A binder for this site on Nocardiopsis adenosylhomocysteinase has to cover two kinds of nonpolar surface, a bulky tryptophan and a row of small alanines, while accommodating the charged and hydrogen-bonding groups around them. All structures and binding effects described here are model predictions, and experiments might show something different.

Target sequence: MSIPNTHIRAVLDGYLERFPKEVDTAAPLMRSLAEGHETGSPQGFGVGHVTAGAVVLDPCWRVLMVREDTRGTWVLPGGPITETDEALHEAARARLAEATGLAADQVEEASDVLPLDLDLNPVPGSHDLVGPGHRHFTFRYLYRATAATVPAGSGAFGDLAWRPHTDVPSARLAAKISQALATDRETVGV

Starting binder, a two-helix design of 66 residues: HLEEIKKTHFESVESFIKMFSNFLERVKKSGGEMSKEDEDELEDYIEIFENAIKVYEFIKEMEKEQ

The two are predicted to dock like this:
Amino acid sequence: MSIPNTHIRAVLDGYLERFPKEVDTAAPLMRSLAEGHETGSPQGFGVGHVTAGAVVLDPCWRVLMVREDTRGTWVLPGGPITETDEALHEAARARLAEATGLAADQVEEASDVLPLDLDLNPVPGSHDLVGPGHRHFTFRYLYRATAATVPAGSGAFGDLAWRPHTDVPSARLAAKISQALATDRETVGV
Amino acid sequence: HLEEIKKTHFESVESFIKMFSNFLERVKKSGGEMSKEDEDELEDYIEIFENAIKVYEFIKEMEKEQ
């Protein structure tokens, strides 16, 4: 069973309470949910669908990234929602394990189940061919790795590396990671 | 850990300088006009910079304890 729209709406509502200035950016997803489109299905026709991803921080304040084979660029681990996923945070953890090979005891997730970031990406070439255009709405969850070693990977994805957090795809996400790192240092005291 | 944290912080600052320089170049090409999205992006860069100062101060505190 795929993740239902009622779950996605609840996550989005909690996300926007935390990041209220992002309401205009999230509007396409809000409209798709209000119109009853199955946003958890990649086969849905309309403005787009939801995917899940991860931001993994190591003890040296680096972010785990995957080298995309076709373009050679570094991207964050993630992927589509599947029929076995029951919640967005579970989907994000599963896609992380698939992309990196990280086991459950190698990462710790945040105490709540709210994502750190929502990213909207147009699907290349869809805008002119299918009307309004198709987007991926990527919810990214924050994880903390217990060690600084590069994971062995799953063999299904490109190279893995720990990279500076300013290499993530947007200034907004880099700013959120910067704040999370500052908060961690204040609470740990080391 | 401290030497790796220092190296990572330096690399983050280098990347930030590149990101911010590219942003300023885009604004110059637009004749200095900033959309709402540009203003939000600028606020993000300011936050990154302010947190970089906090990281620098944290590194200095760790050095005193060694």
């Amino acid at each position: 069973m795929s993740i239902p729209n009622t779950h996605i709406r609840a996550v989005l509502d909690g996300y926007l309470e935390r990041f209220p200035k992002e309401v205009d950016t999230a509007a396409p997803l809000m409209r798709s949910l209000a119109e009853g489109h199955e946003t958890g299905s990649p086969q849905g026709f309309g403005v787009g669908h939801v995917t899940a991803g991860a931001v993994v921080l190591d003890p040296c304040w680096r972010v785990l990234m995957v080298r995309e084979d076709t373009r050679g660029t570094w991207v964050l681990p993630g992927g589509p929602i599947t029929e076995t996923d029951e919640a967005l945070h579970e989907a994000a953890r599963a896609r992380l394990a698939e992309a990196t090979g990280l086991a459950a005891d190698q990462v710790e997730e945040a105490s709540d189940v709210l994502p750190l970031d929502l990213d909207l990406n147009p699907v290349p070439g869809s805008h002119d061919l299918v009307g309004p255009g198709h987007r991926h709405f990527t919810f990214r969850y924050l994880y903390r790795a217990t060690a600084a070693t590069v994971p062995a990977g799953s063999g299904a994805f490109g190279d893995l590396a720990w990279r500076p957090h300013t290499d993530v795809p947007s200034a907004r996400l880099a700013a959120k990671i910067s704040q999370a790192l500052a908060t961690d240092r204040e609470t740990v005291g080391v | 850990h401290l030497e790796e944290i220092k190296k990572t912080h330096f690399e983050s600052v280098e990347s930030f300088i590149k990101m911010f320089s590219n942003f300023l170049e885009r604004v110059k090409k637009s004749g200095g006009e900033m959309s709402k999205e540009d203003e939000d992006e600028l606020e993000d860069y300011i936050e990154i910079f302010e947190n970089a100062i906090k990281v620098y101060e944290f590194i200095k505190e760790m050095e005193k304890e060694q």

The first trial, Glu4→Lys + Glu11→Lys, reverses charges on the binder's first helix. Glu4 lies against the target's Cys60 and forms a salt bridge with its Arg62, while Glu11 rests on its Pro164. The pair is a predicted loss, so the starting design stays. Both lysines still touch the target, but Lys4 puts a positive charge beside Arg62. Repulsion there is the likely cause, although neither edit is tested alone.

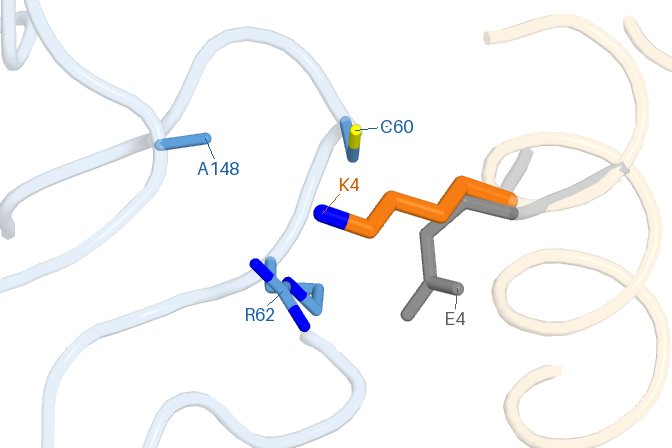
Glu4→Lys beside target Cys60, Arg62 and Ala148, with the old side chain in gray, the new one in orange and target residues in blue. Dashes in these pictures mark polar contacts in a single prediction; the text counts only contacts that most of the models share.

Glu65→Arg changes the end of the second helix, where the glutamate has no lasting contact with the target. Predicted affinity increases, and the edit is carried forward. Arg65 only grazes target Val190. Elsewhere, binder Asn51 gains a hydrogen bond to target Arg185, and some packing contacts come and go. So light a touch explains little, and removing the negative charge may matter more than adding arginine.

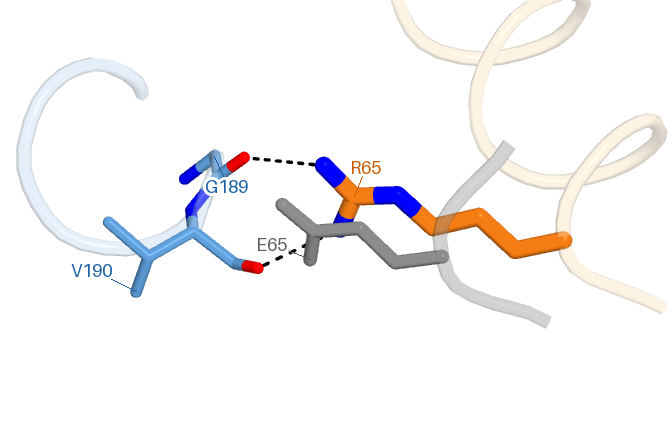
Glu65→Arg near target Gly189 and Val190.

Glu47→Trp puts a large aromatic ring on the second helix, where the glutamate lies against target Ala175. The edit is expected to hurt badly and is dropped. The binder can no longer be placed reliably on the target, so there are no new contacts to read. Plausibly, the ring does not fit where the binder and target helices meet.

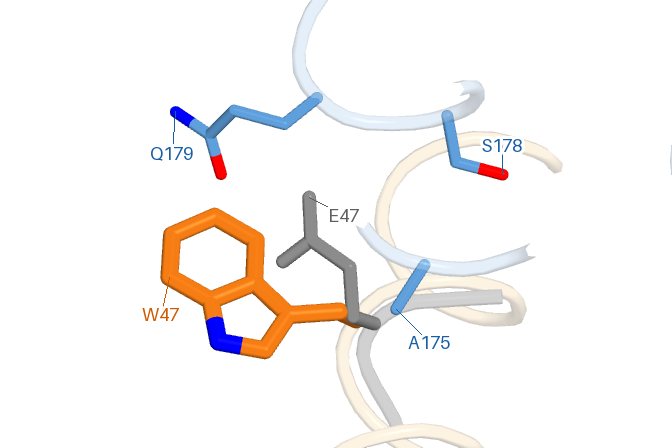
Glu47→Trp with target Ala175, Ser178 and Gln179.

The next trial is Ser15→Gly + Glu47→Thr. Ser15, on the first helix, hydrogen-bonds to target Asp167, and Glu47 still rests on target Ala175. This variant is predicted to bind better and becomes the best design so far. Gly15 gives up the hydrogen bond and just brushes target Thr166, while Thr47 keeps the Ala175 contact. Binder Asn51 now hydrogen-bonds to target Ser178 and Gln179 instead of Arg185, and binder Met19 reaches target Ala171. Smaller side chains may let the helices settle more snugly, but the credit cannot be divided between the edits.

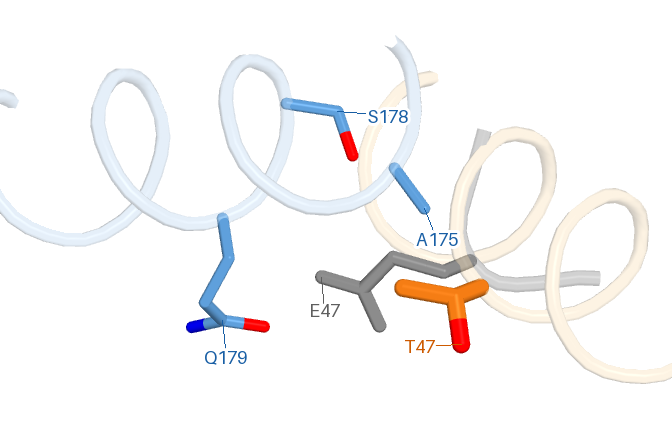
Glu47→Thr with target Ala175, Ser178 and Gln179.

Met19→Leu shortens and branches a first-helix side chain that spans target Thr166 and Ala171. Predicted binding is unchanged, and methionine stays. Leucine holds on to Thr166 alone, which suggests that this position's contact with Ala171 contributes little.

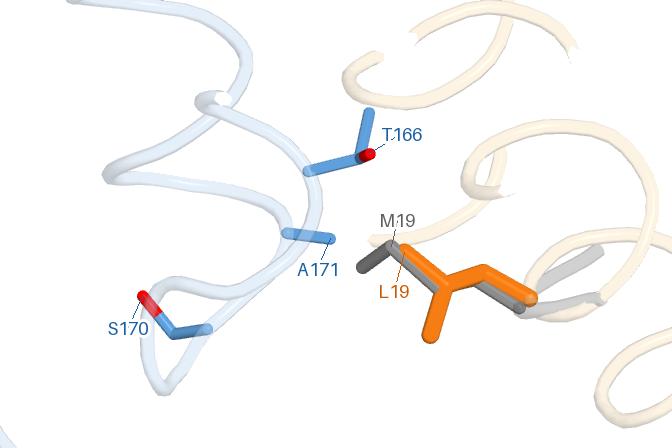
Met19→Leu beside target Thr166, Ser170 and Ala171.

Farther along that helix, Arg26→Lys exchanges positive residues at a position with no persistent target contact. The edit is expected to make no real difference and is not kept. Lysine also stays clear of the target, as fits a conservative change outside the interface.

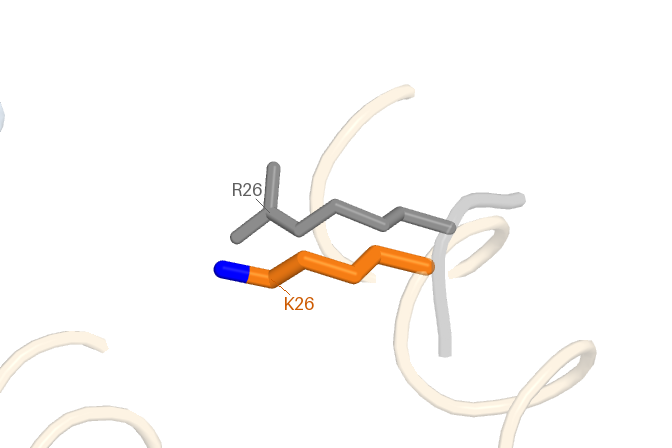
Arg26→Lys, with no target residue near enough to draw.

Ile5→Tyr enlarges a first-helix residue nestled against target Cys60 and Trp61. Predicted affinity decreases, so isoleucine remains. Tyrosine touches Cys60 and target Leu181 but leaves Trp61. Although binder Phe16 picks up contacts, binder Glu11 comes off target Pro164, and the backbone hydrogen bond between binder Ser12 and target Thr166 disappears. The ring seems to shift how the whole first helix sits.

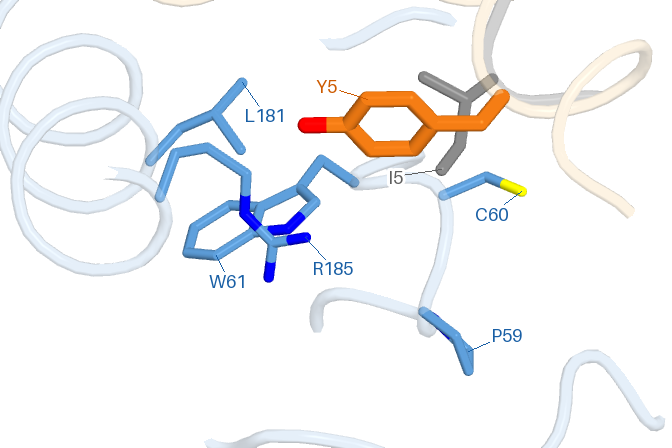
Ile5→Tyr among target Pro59, Cys60, Trp61, Leu181 and Arg185.

Glu11→Ile + Asp44→Leu replaces an acid on each helix with a hydrocarbon side chain. Glu11 touches target Pro164, while Asp44 sits against target Ala171, Arg172 and Ala175 and hydrogen-bonds to the Arg172 backbone. The result is a large predicted loss, and both edits are discarded. No trustworthy bound arrangement emerges. Leucine's side chain cannot replace the aspartate's hydrogen bond, which makes position 44 the likelier cause, but Ile11 could also contribute.

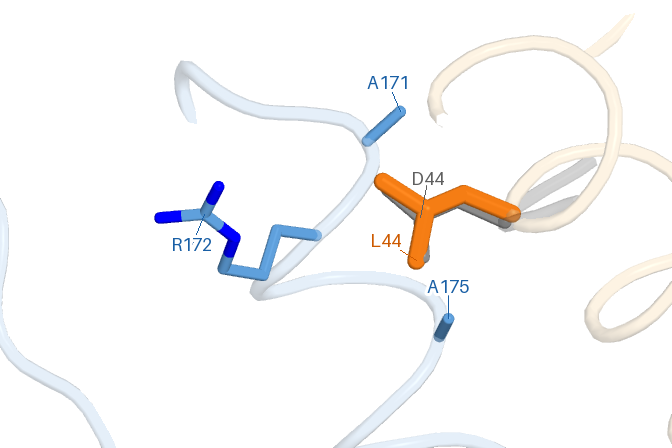
Asp44→Leu beside target Ala171, Arg172 and Ala175.

Glu43→Met removes a second-helix charge that forms a salt bridge with target Lys21. Predicted affinity holds about level, and glutamate is retained. Methionine finds no steady partner, and binder Val55 slips off target Trp61. The salt bridge appears to be worth little, as is common when water competes for both charges.

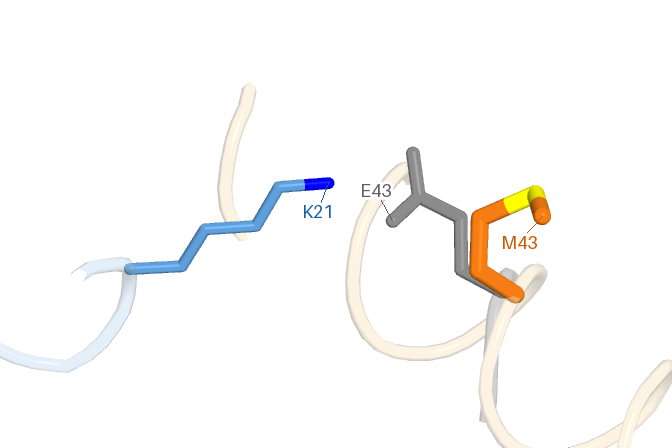
Glu43→Met with target Lys21.

Arg65→Ser trims the residue that grazes target Val190. This variant is predicted to bind about as well as the best design so far, which keeps its arginine. Serine makes no lasting contact, so the earlier predicted gain here probably comes from losing glutamate. The contacts do not show why that would help.

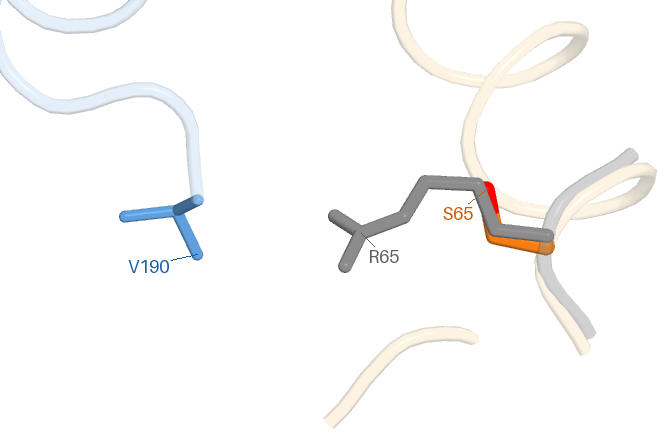
Arg65→Ser near target Val190.

Val55→Leu lengthens a second-helix side chain that leans on target Trp61. Predicted binding is improved, and the edit is carried forward. Leucine reaches target Leu181 as well as Trp61, and binder Thr8, His9 and Ile59 also close in on the tryptophan. The extra reach probably fills a gap and helps both helices gather around the ring.

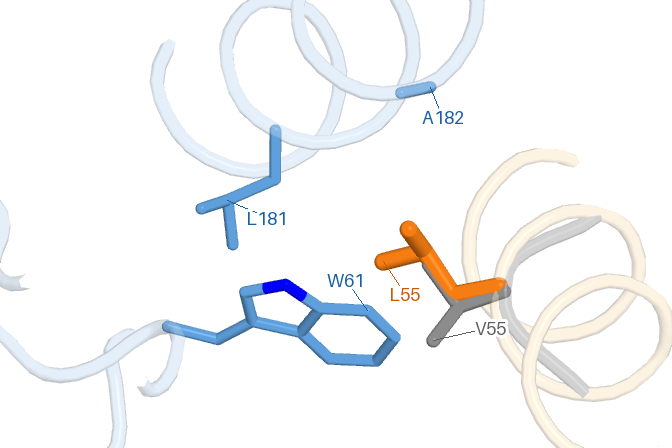
Val55→Leu with target Trp61, Leu181 and Ala182.

Thr8→His + Ser12→Tyr brings rings to two small first-helix positions. Thr8 touches target Trp61 and Arg62, while Ser12 has a hydrogen bond to target His165 and a backbone hydrogen bond to target Thr166. Together the edits are expected to hurt, and neither is kept. His8 hydrogen-bonds to Arg62 but leaves Trp61, and Tyr12 rests on His165 with both of the serine's bonds gone. Added bulk likely disturbs a close fit, though either edit could be responsible.

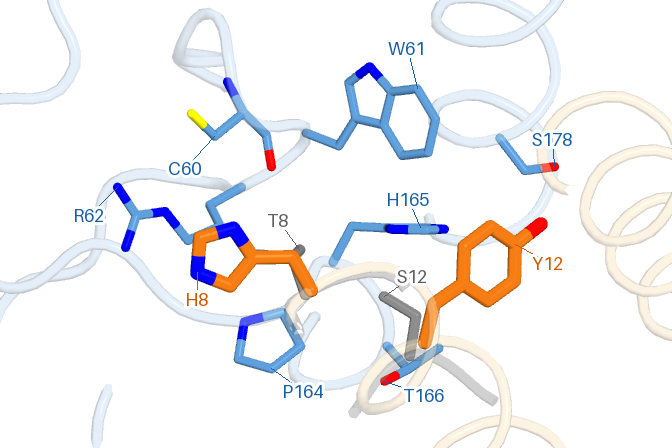
Thr8→His + Ser12→Tyr amid target residues including Trp61, Arg62, His165 and Thr166.

Leu55→Gln puts a polar side chain of similar size where leucine bridges target Trp61 and Leu181. Predicted binding is essentially unchanged, and leucine stays. Glutamine lies against Trp61 and target Arg185. Binder Arg65 gains a hydrogen bond to the backbone of target Val190, while binder Ser12 loses its bond to target His165. Since glutamine matches leucine, reach may matter more here than a purely nonpolar tip.

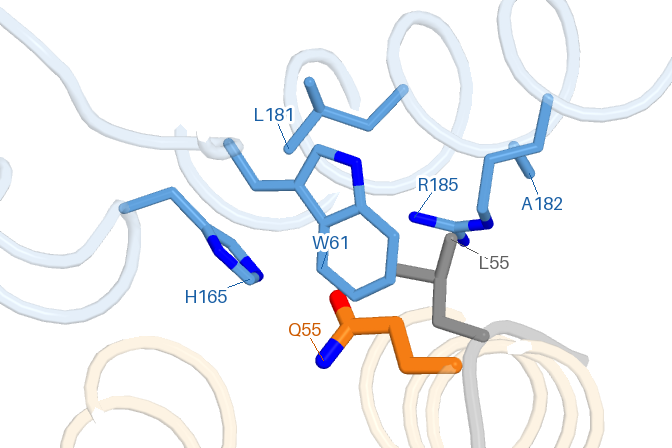
Leu55→Gln among target Trp61, His165, Leu181, Ala182 and Arg185.

One helical turn along, Phe58→Lys replaces a ring that rests on target Trp61 and Arg185. There is no clear predicted gain or loss, so phenylalanine remains. Lysine touches target Trp61 and Ala182 and hydrogen-bonds to the target backbone at Leu181 and Ala182. On the first helix, binder Phe16 gains contacts while Ser12 loses its hydrogen bonds, so the changes may cancel.

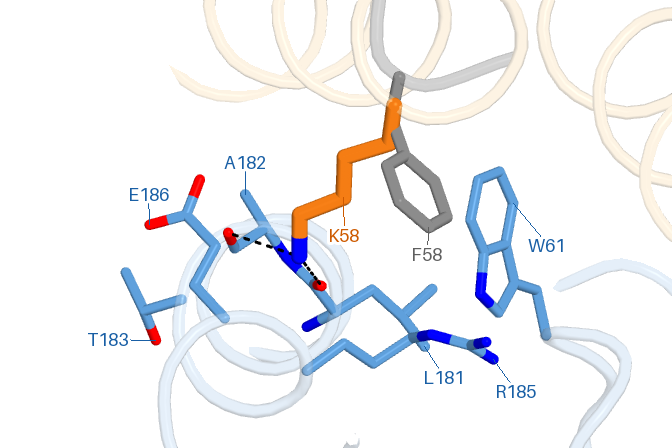
Phe58→Lys beside target residues including Trp61, Leu181, Ala182 and Arg185.

Thr47→Ile makes the residue against target Ala175 fully nonpolar while keeping its branched shape. Predicted affinity is about the same, and threonine is retained. Isoleucine makes the same contact, implying that the hydroxyl is dispensable.

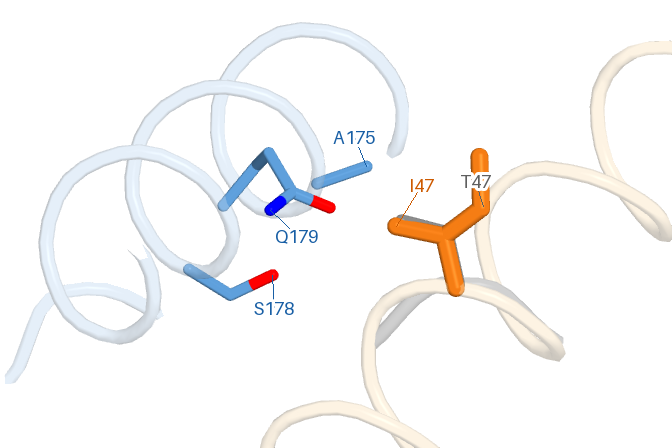
Thr47→Ile with target Ala175, Ser178 and Gln179.

The best design overall carries Ser15→Gly + Glu47→Thr + Val55→Leu + Glu65→Arg. It is predicted to bind far better than the starting design, and its interface is modelled with confidence.

Final sequence: HLEEIKKTHFESVEGFIKMFSNFLERVKKSGGEMSKEDEDELEDYITIFENAIKLYEFIKEMEKRQ

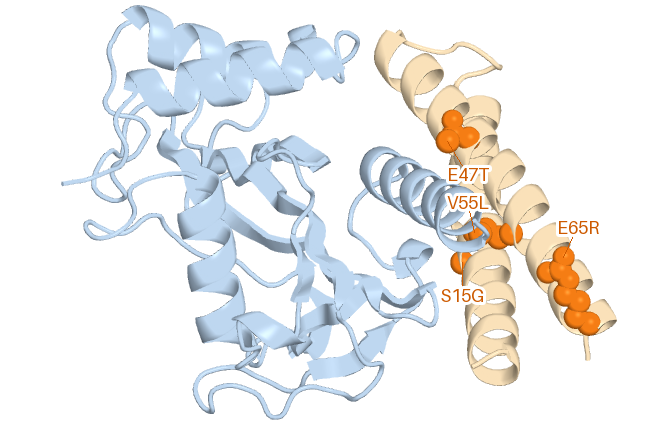
The whole final complex, with the target in pale blue, the binder in pale orange and side chains that differ from the start as orange spheres.

The predictions favor a binder that surrounds target Trp61 from both helices, using Ile5, Thr8 and His9 on one and Leu55, Phe58 and Ile59 on the other. Position 55 does best with more reach than valine, from leucine or glutamine, and position 58 accepts lysine as well as phenylalanine. Along the target's alanine-rich helix, the favored binder has Asp44 bonded to the backbone, a compact threonine or isoleucine at 47, Ile48 against the alanines, and Asn51 bonded to target Ser178 and Gln179. Small residues appear to suit binder positions 8, 12 and 15, although the evidence for these and for Asp44 comes from paired edits. Binder positions 19, 26 and 43 tolerate the replacements tried.

The predictions disfavor tyrosine at binder position 5, glutamate at 65 and, strongly, tryptophan at 47. With the same caution about paired edits, they also argue against a positive charge beside target Arg62, rings at binder positions 8 and 12, and nonpolar replacements for the acids at 11 and 44.